Student: The target is an Hpt domain-containing protein from Hydrogenophaga: MFDPSKLELLIGPAPDAQRHVLEKLVEELRAALPAMQQACQENQWQVVQNYAHKYRGTSAVVGASSCAEVLGLLEHAIIVSETQPVPQLLASLNEAIANFEHAVIVHLQTLGALNERPDNH

The starting binder is a nanobody: QVQLVETGGGLVQAGGSLRLSCAASGNTSGINVMGWYRQAPGKQRELVAAIILGFILLYADSVQGRFTISRDNAKNAVYLQMNSLTPEDTAVYFCNAAKTFPQFLQGGNGYWGQGTQVTVSS

Backbone model:
């Protein structure tokens, strides 16, 4: 899912900085998924592993825990040469990215509500 | 534990360009932030640019639009492309690295290299 305490540890509490990091990560994951899917279709397993390794670390540090978990399973499957589940793991990654994106929207709305002043002057 | 070496400084005319490089060696595990500080004579060291996780770019207002930070993860290197230089950019430029952005703002891992001198003549 999403652990906002990891994001705060990495970036600090500032809402604009958190928004920037989270939006960039969602953008990166959304771009990486079709590249991994194409590489999987072409049996380019080293390419899939390189993406999985990079974004597993990035996702874990930001607190995108479900994304990091699925990316870890992808990386492991390729390392042990058990690639039969990779297409299903990529489908699971797509779902994890969507769930993370939704959690980001909720988190940023919470930050916006806390920072807004209900003052009609 | 982590060693940072800056290169690429020099003398350049105003309006010119330079590209700085920073090579990291040692245990770079867990380094999530790299970037550049500069220090002009008689002034405090100031943040110039940072790159977080290899793709999130932050710049000081004074360099926004003129400087570009980038990172090569395979080489553990960070670069600063400096365009449209002015005499006010004259300083020693230092690379730094840290596990978190708040740590980076407090001086990273506490190690500063010798830096690389950038001199911009009018």
């Amino acid at each position: 899912m999403f652990d906002p305490s990891k994001l705060e540890l990495l970036i600090g509490p500032a809402p604009d900085a958190q928004r920037h990091v989270l939006e960039k990560l969602v953008e990166e994951l959304r771009a990486a998924l079709p590249a991994m899917q194409q590489a999987c279709q072409e049996n380019q397993w080293q390419v899939v592993q390189n993406y999985a390794h990079k974004y597993r670390g990035t996702s874990a540090v930001v607190g995108a825990s479900s994304c990091a978990e699925v990316l870890g399973l992808l990386e492991h499957a390729i390392i042990v040469s058990e690639t039969q589940p990779v297409p299903q793991l990529l489908a699971s990654l797509n779902e994890a990215i969507a769930n993370f994106e939704h959690a980001v929207i909720v988190h940023l709305q919470t930050l916006g509500a806390l920072n807004e002043r209900p003052d009609n002057h | 534990q982590v060693q940072l070496v800056e290169t690429g400084g020099g003398l350049v005319q105003a309006g010119g360009s330079l590209r700085l490089s920073c090579a990291a060696s040692g245990n770079t595990s867990g380094i999530n932030v790299m970037g550049w500080y500069r220090q002009a004579p008689g002034k405090q060291r100031e943040l110039v640019a940072a790159i977080i996780l290899g793709f999130i770019l932050l710049y000081a207002d004074s360099v926004q639009g003129r400087f570009t930070i980038s990172r090569d993860n395979a080489k553990n290197a960070v670069y600063l492309q400096m365009n449209s230089l002015t005499p006010e950019d004259t300083a020693v430029y230092f690379c730094n690295a840290a596990k978190t952005f708040p740590q980076f703002l407090q001086g990273g891992n506490g190690y500063w290299g010798q830096g690389t001198q950038v001199t911009v003549s009018s």

How does it sit, numbering each chain sequentially?

Tutor: Its CDR2 lies against target helices: I52 meets target I11, L53 meets L10 and T58, F55 meets K24, L25, E28 and T58, and I56 meets V21. N32 in CDR1 and T100, F101 and P102 in CDR3 gather around target L9 to I11. All structures and binding effects here are computed estimates, untested by experiment.

Student: How does F55→D with I56→L look for binding? The old pair covers target V21, K24, L25, E28 and T58.

Tutor: Poor; predicted binding deteriorates, and no reliable pose emerges. Aspartate removes a ring and may repel target E28, though I56→L could contribute.

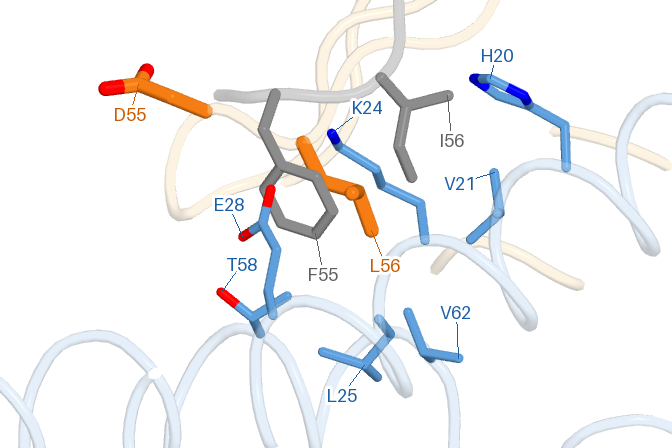
F55→D and I56→L near target V21, K24, L25 and E28, with old side chains gray, new ones orange and target residues blue. Only one of the repeated predictions is pictured each time, with dashes for its possible hydrogen bonds; the discussion ignores those that don't recur across predictions.

Student: Binder N32 touches target L10, and T100 touches L9 and L10. Which binds more tightly, the parent or the mutant with N32→K and T100→S?

Tutor: The parent, by a wide predicted margin. The mutant's placement is uncertain. A charge beside leucine, or the loss of threonine's methyl group, may suit this nonpolar patch poorly.

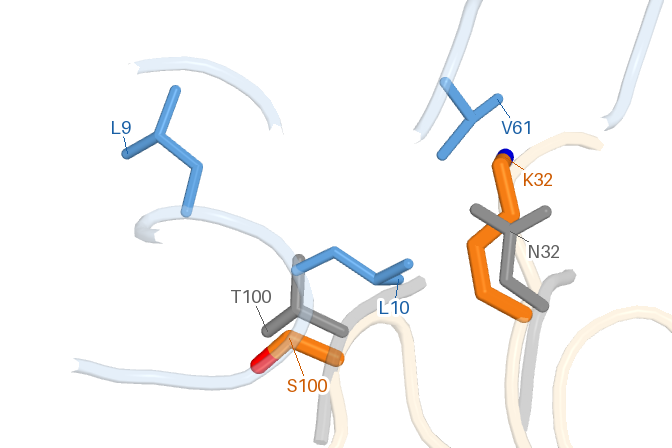
N32→K and T100→S near target L9, L10 and V61.

Student: Does N32→W with L105→G enhance binding? N32 meets target L10, while L105 in CDR3 has no lasting contact.

Tutor: Yes, it enhances predicted binding, and this becomes the parent. W32 lies against target G57, T58 and V61, while G105 still has no steady partner. Binder L53 gains target V62, and F55 loses T58. The broad indole probably covers helix surface left accessible by glycine, although the two replacements aren't separated.

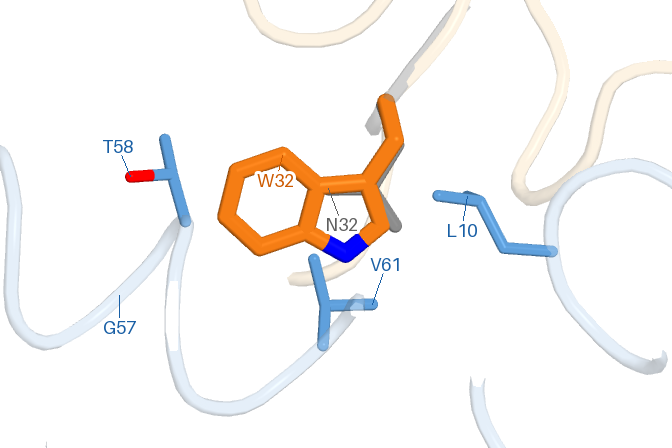
N32→W near target L10, G57, T58 and V61.

Student: Is F55→V with F101→W worth synthesizing for tighter binding? F55 rests against target K24, L25 and E28; F101 touches I11 and shares a backbone hydrogen bond with L10.

Tutor: No, it is predicted to bind far worse, with no dependable pose. Valine may be too short to replace the ring, or tryptophan may crowd that backbone bond.

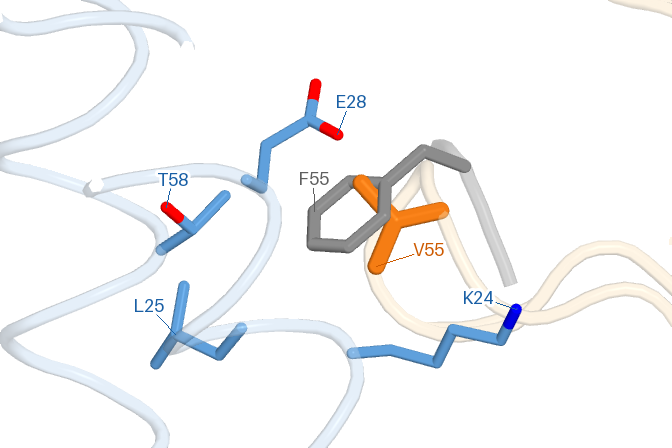
F55→V, overlaid on the parent's pose, near target K24, L25 and E28.

Student: L53 contacts target T58 and V62, and K99 in CDR3 only grazes L10. Does the mutant with L53→T and K99→Y hold on more tightly?

Tutor: Seemingly not; its modelled grip loosens sharply, and its contacts are unresolved. Smaller, more polar threonine may fill leucine's space poorly, but the tyrosine could also interfere.

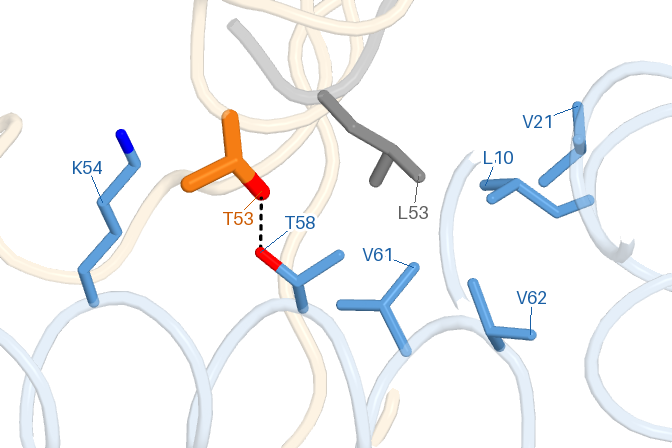
L53→T near target L10, T58 and V62.

Student: If F55→H and I56→Q were made, would binding suffer? F55 spans target K24, L25 and E28, and I56 now meets V21 and K24.

Tutor: Yes, predicted binding would suffer greatly. No convincing arrangement appears. Both replacements add polarity where the target seems to offer carbon surface, including the stems of its lysine and glutamate.

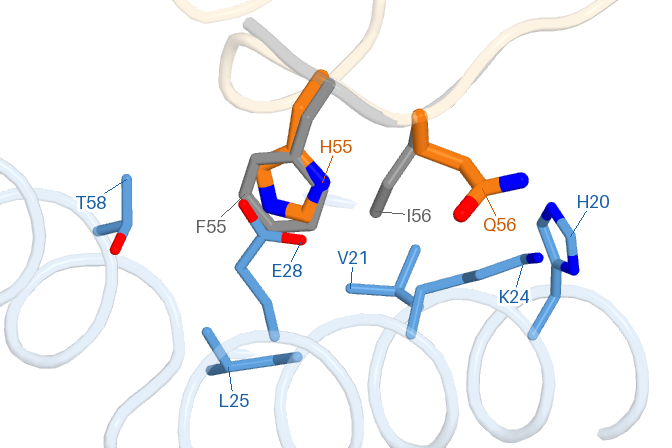
F55→H and I56→Q, overlaid on the parent's pose, near target V21, K24, L25 and E28.

Student: How does I52→F with F55→M look? I52 just brushes target I11 in this parent, and F55 covers K24, L25 and E28.

Tutor: Poor; computed binding deteriorates steeply, leaving the pose in doubt. Being hydrophobic is apparently not enough: phenylalanine may crowd position 52, and flexible methionine lacks a flat face.

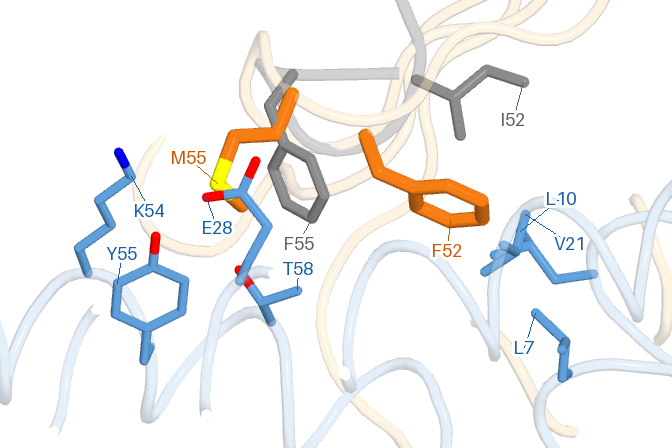
I52→F and F55→M near target L10, V21, E28 and T58.

Student: Compare the parent with the mutant carrying F55→R and P102→M. F55 has those same partners, and P102 no longer has a steady one. Which binds more tightly?

Tutor: The parent does, by far, in the predictions. The mutant cannot be placed reliably. Arginine could in principle pair with target E28, but perhaps that cannot replace ring packing. Losing proline may also loosen CDR3.

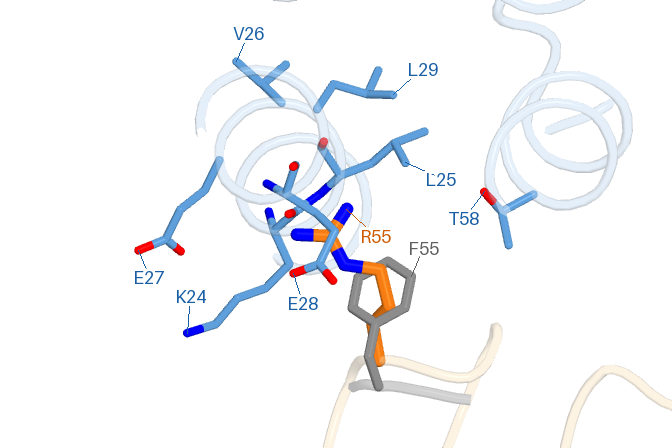
F55→R, overlaid on the parent's pose, near target K24, L25 and E28.

Student: L57 in CDR2 skims target H20, and T100 touches L9 and L10. Does L57→Q with T100→N enhance binding?

Tutor: Yes, modelled binding improves, and both are carried forward. Q57 makes a backbone hydrogen bond to target H20. N100 hydrogen-bonds to the backbone of target L9 and still touches L10. These polar links plausibly secure the edges of the hydrophobic patch, though either replacement could dominate.

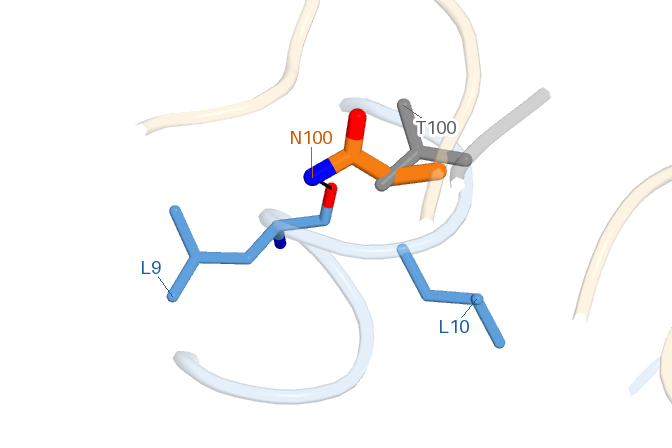
T100→N near target L9 and L10.

Student: Is I52→E with F104→N worth making? I52 contacts target I11, and F104 in CDR3 lies across I11 and the loop residues G12 and P13.

Tutor: No, expect much weaker binding. Without a trustworthy pose, I can only infer that burying a charge or removing the ring's cover near target I11 is costly.

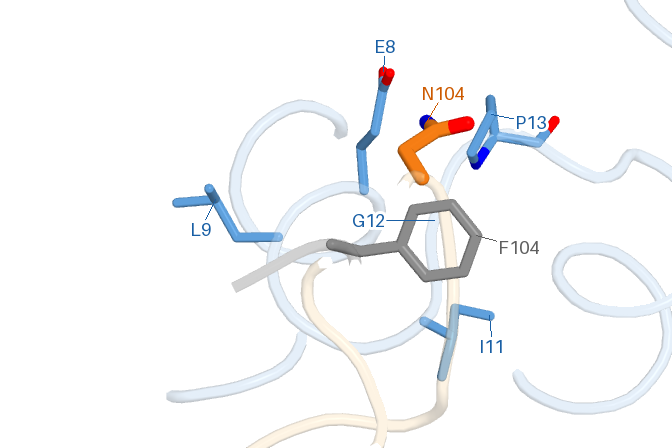
F104→N, overlaid on the parent's pose, near target I11, G12 and P13.

Student: W32 covers target G57, T58 and V61, and I56 meets V21 and K24. Does W32→I with I56→V tighten the hold?

Tutor: Seemingly not; the predicted grip loosens greatly, and no clear pose remains. Both side chains shrink, which probably leaves gaps against the helices.

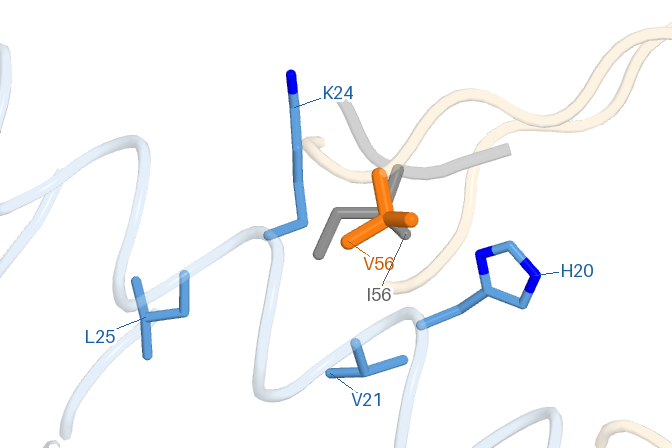
I56→V near target V21 and K24.

Student: Would binding suffer with L53→F and G105→Y? L53 sits against target T58 and V62, while G105 has no stable contact.

Tutor: Yes, severely, according to the model, which settles on no firm placement. The ring may be too bulky for leucine's niche, or tyrosine may disturb the shape of CDR3.

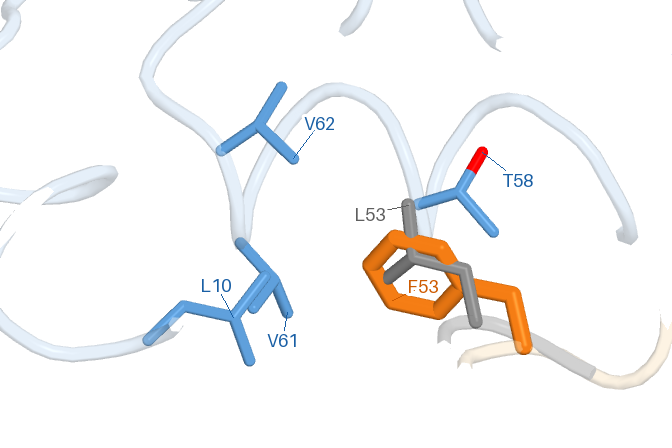
L53→F near target L10, T58, V61 and V62.

Student: How does I52→F with F104→E look for binding? Both old residues touch target I11, and F104 also reaches G12 and P13.

Tutor: Poor; predicted binding falls a long way, and the new contacts are uncertain. Crowding at 52 is again plausible, as is a mismatch between glutamate and that nonpolar stretch.

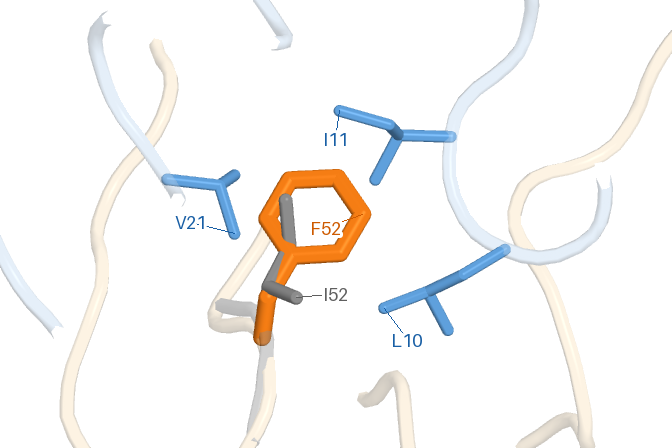
I52→F near target L10, I11 and V21.

Student: F101 bonds to target L10 through the backbone and touches I11; F104 covers I11 to P13. Which binds more tightly, the parent or the mutant with F101→L and F104→Y?

Tutor: The mutant is predicted to, and it becomes the parent. L101 and Y104 keep those contacts, while binder N100 loses its hydrogen bond to target L9. A backbone bond can survive a side-chain swap, but the contacts don't explain the gain.

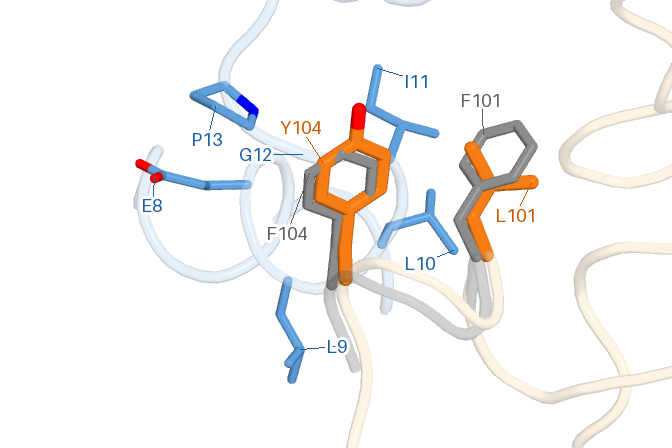
F101→L and F104→Y near target L10, I11, G12 and P13.

Student: Does L53→K with Y104→F enhance binding? L53 now meets target L10, T58 and V62, and Y104 meets I11, G12 and P13.

Tutor: No, it greatly reduces predicted binding. K53 lies against target G57, T58 and V61, and F104 has no steady contact. Binder W32 loses target G57 and T58, and I52 loses I11; binder F55 gains target K54 and T58, and binder L58 gains I11. Since phenylalanine served at 104 in earlier parents, lysine is the likelier cause, perhaps shifting the interface to keep its charge exposed.

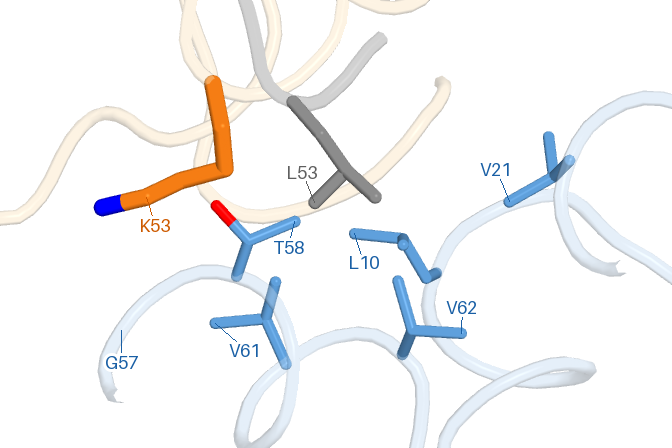
L53→K near target L10, G57, T58, V61 and V62.

Student: Which design comes out best overall?

Tutor: The one carrying N32→W, L57→Q, T100→N, F101→L, F104→Y and L105→G. It has a confidently modelled interface and far better predicted binding than the start: QVQLVETGGGLVQAGGSLRLSCAASGNTSGIWVMGWYRQAPGKQRELVAAIILGFIQLYADSVQGRFTISRDNAKNAVYLQMNSLTPEDTAVYFCNAAKNLPQYGQGGNGYWGQGTQVTVSS

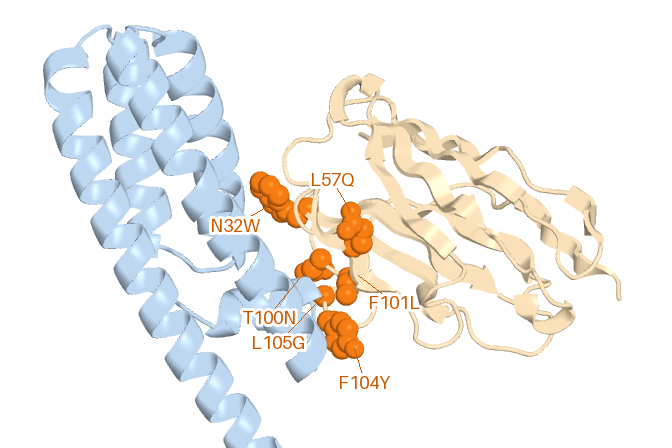
The final complex, with the target pale blue, the binder pale orange and side chains that differ from the start as orange spheres.

Student: So what does this target want from a binder?

Tutor: The predictions favor a closely fitted hydrophobic CDR2: aliphatic I52, L53 and I56 around target L10, I11, V21 and V62, with aromatic F55 over K24, L25 and E28. Beside it, they favor a broad ring at binder 32 against target G57, T58 and V61, leucine at 101 with its backbone bonded to L10, and tyrosine at 104 over I11 to P13. Neutral amides suit binder 57 and 100, next to target H20 and L10.

They disfavor charges in the hydrophobic patch, rings at 52 or 53, smaller side chains at 32 and 56, and every tested replacement of F55. Because the replacements come in pairs, each single-position preference remains an inference.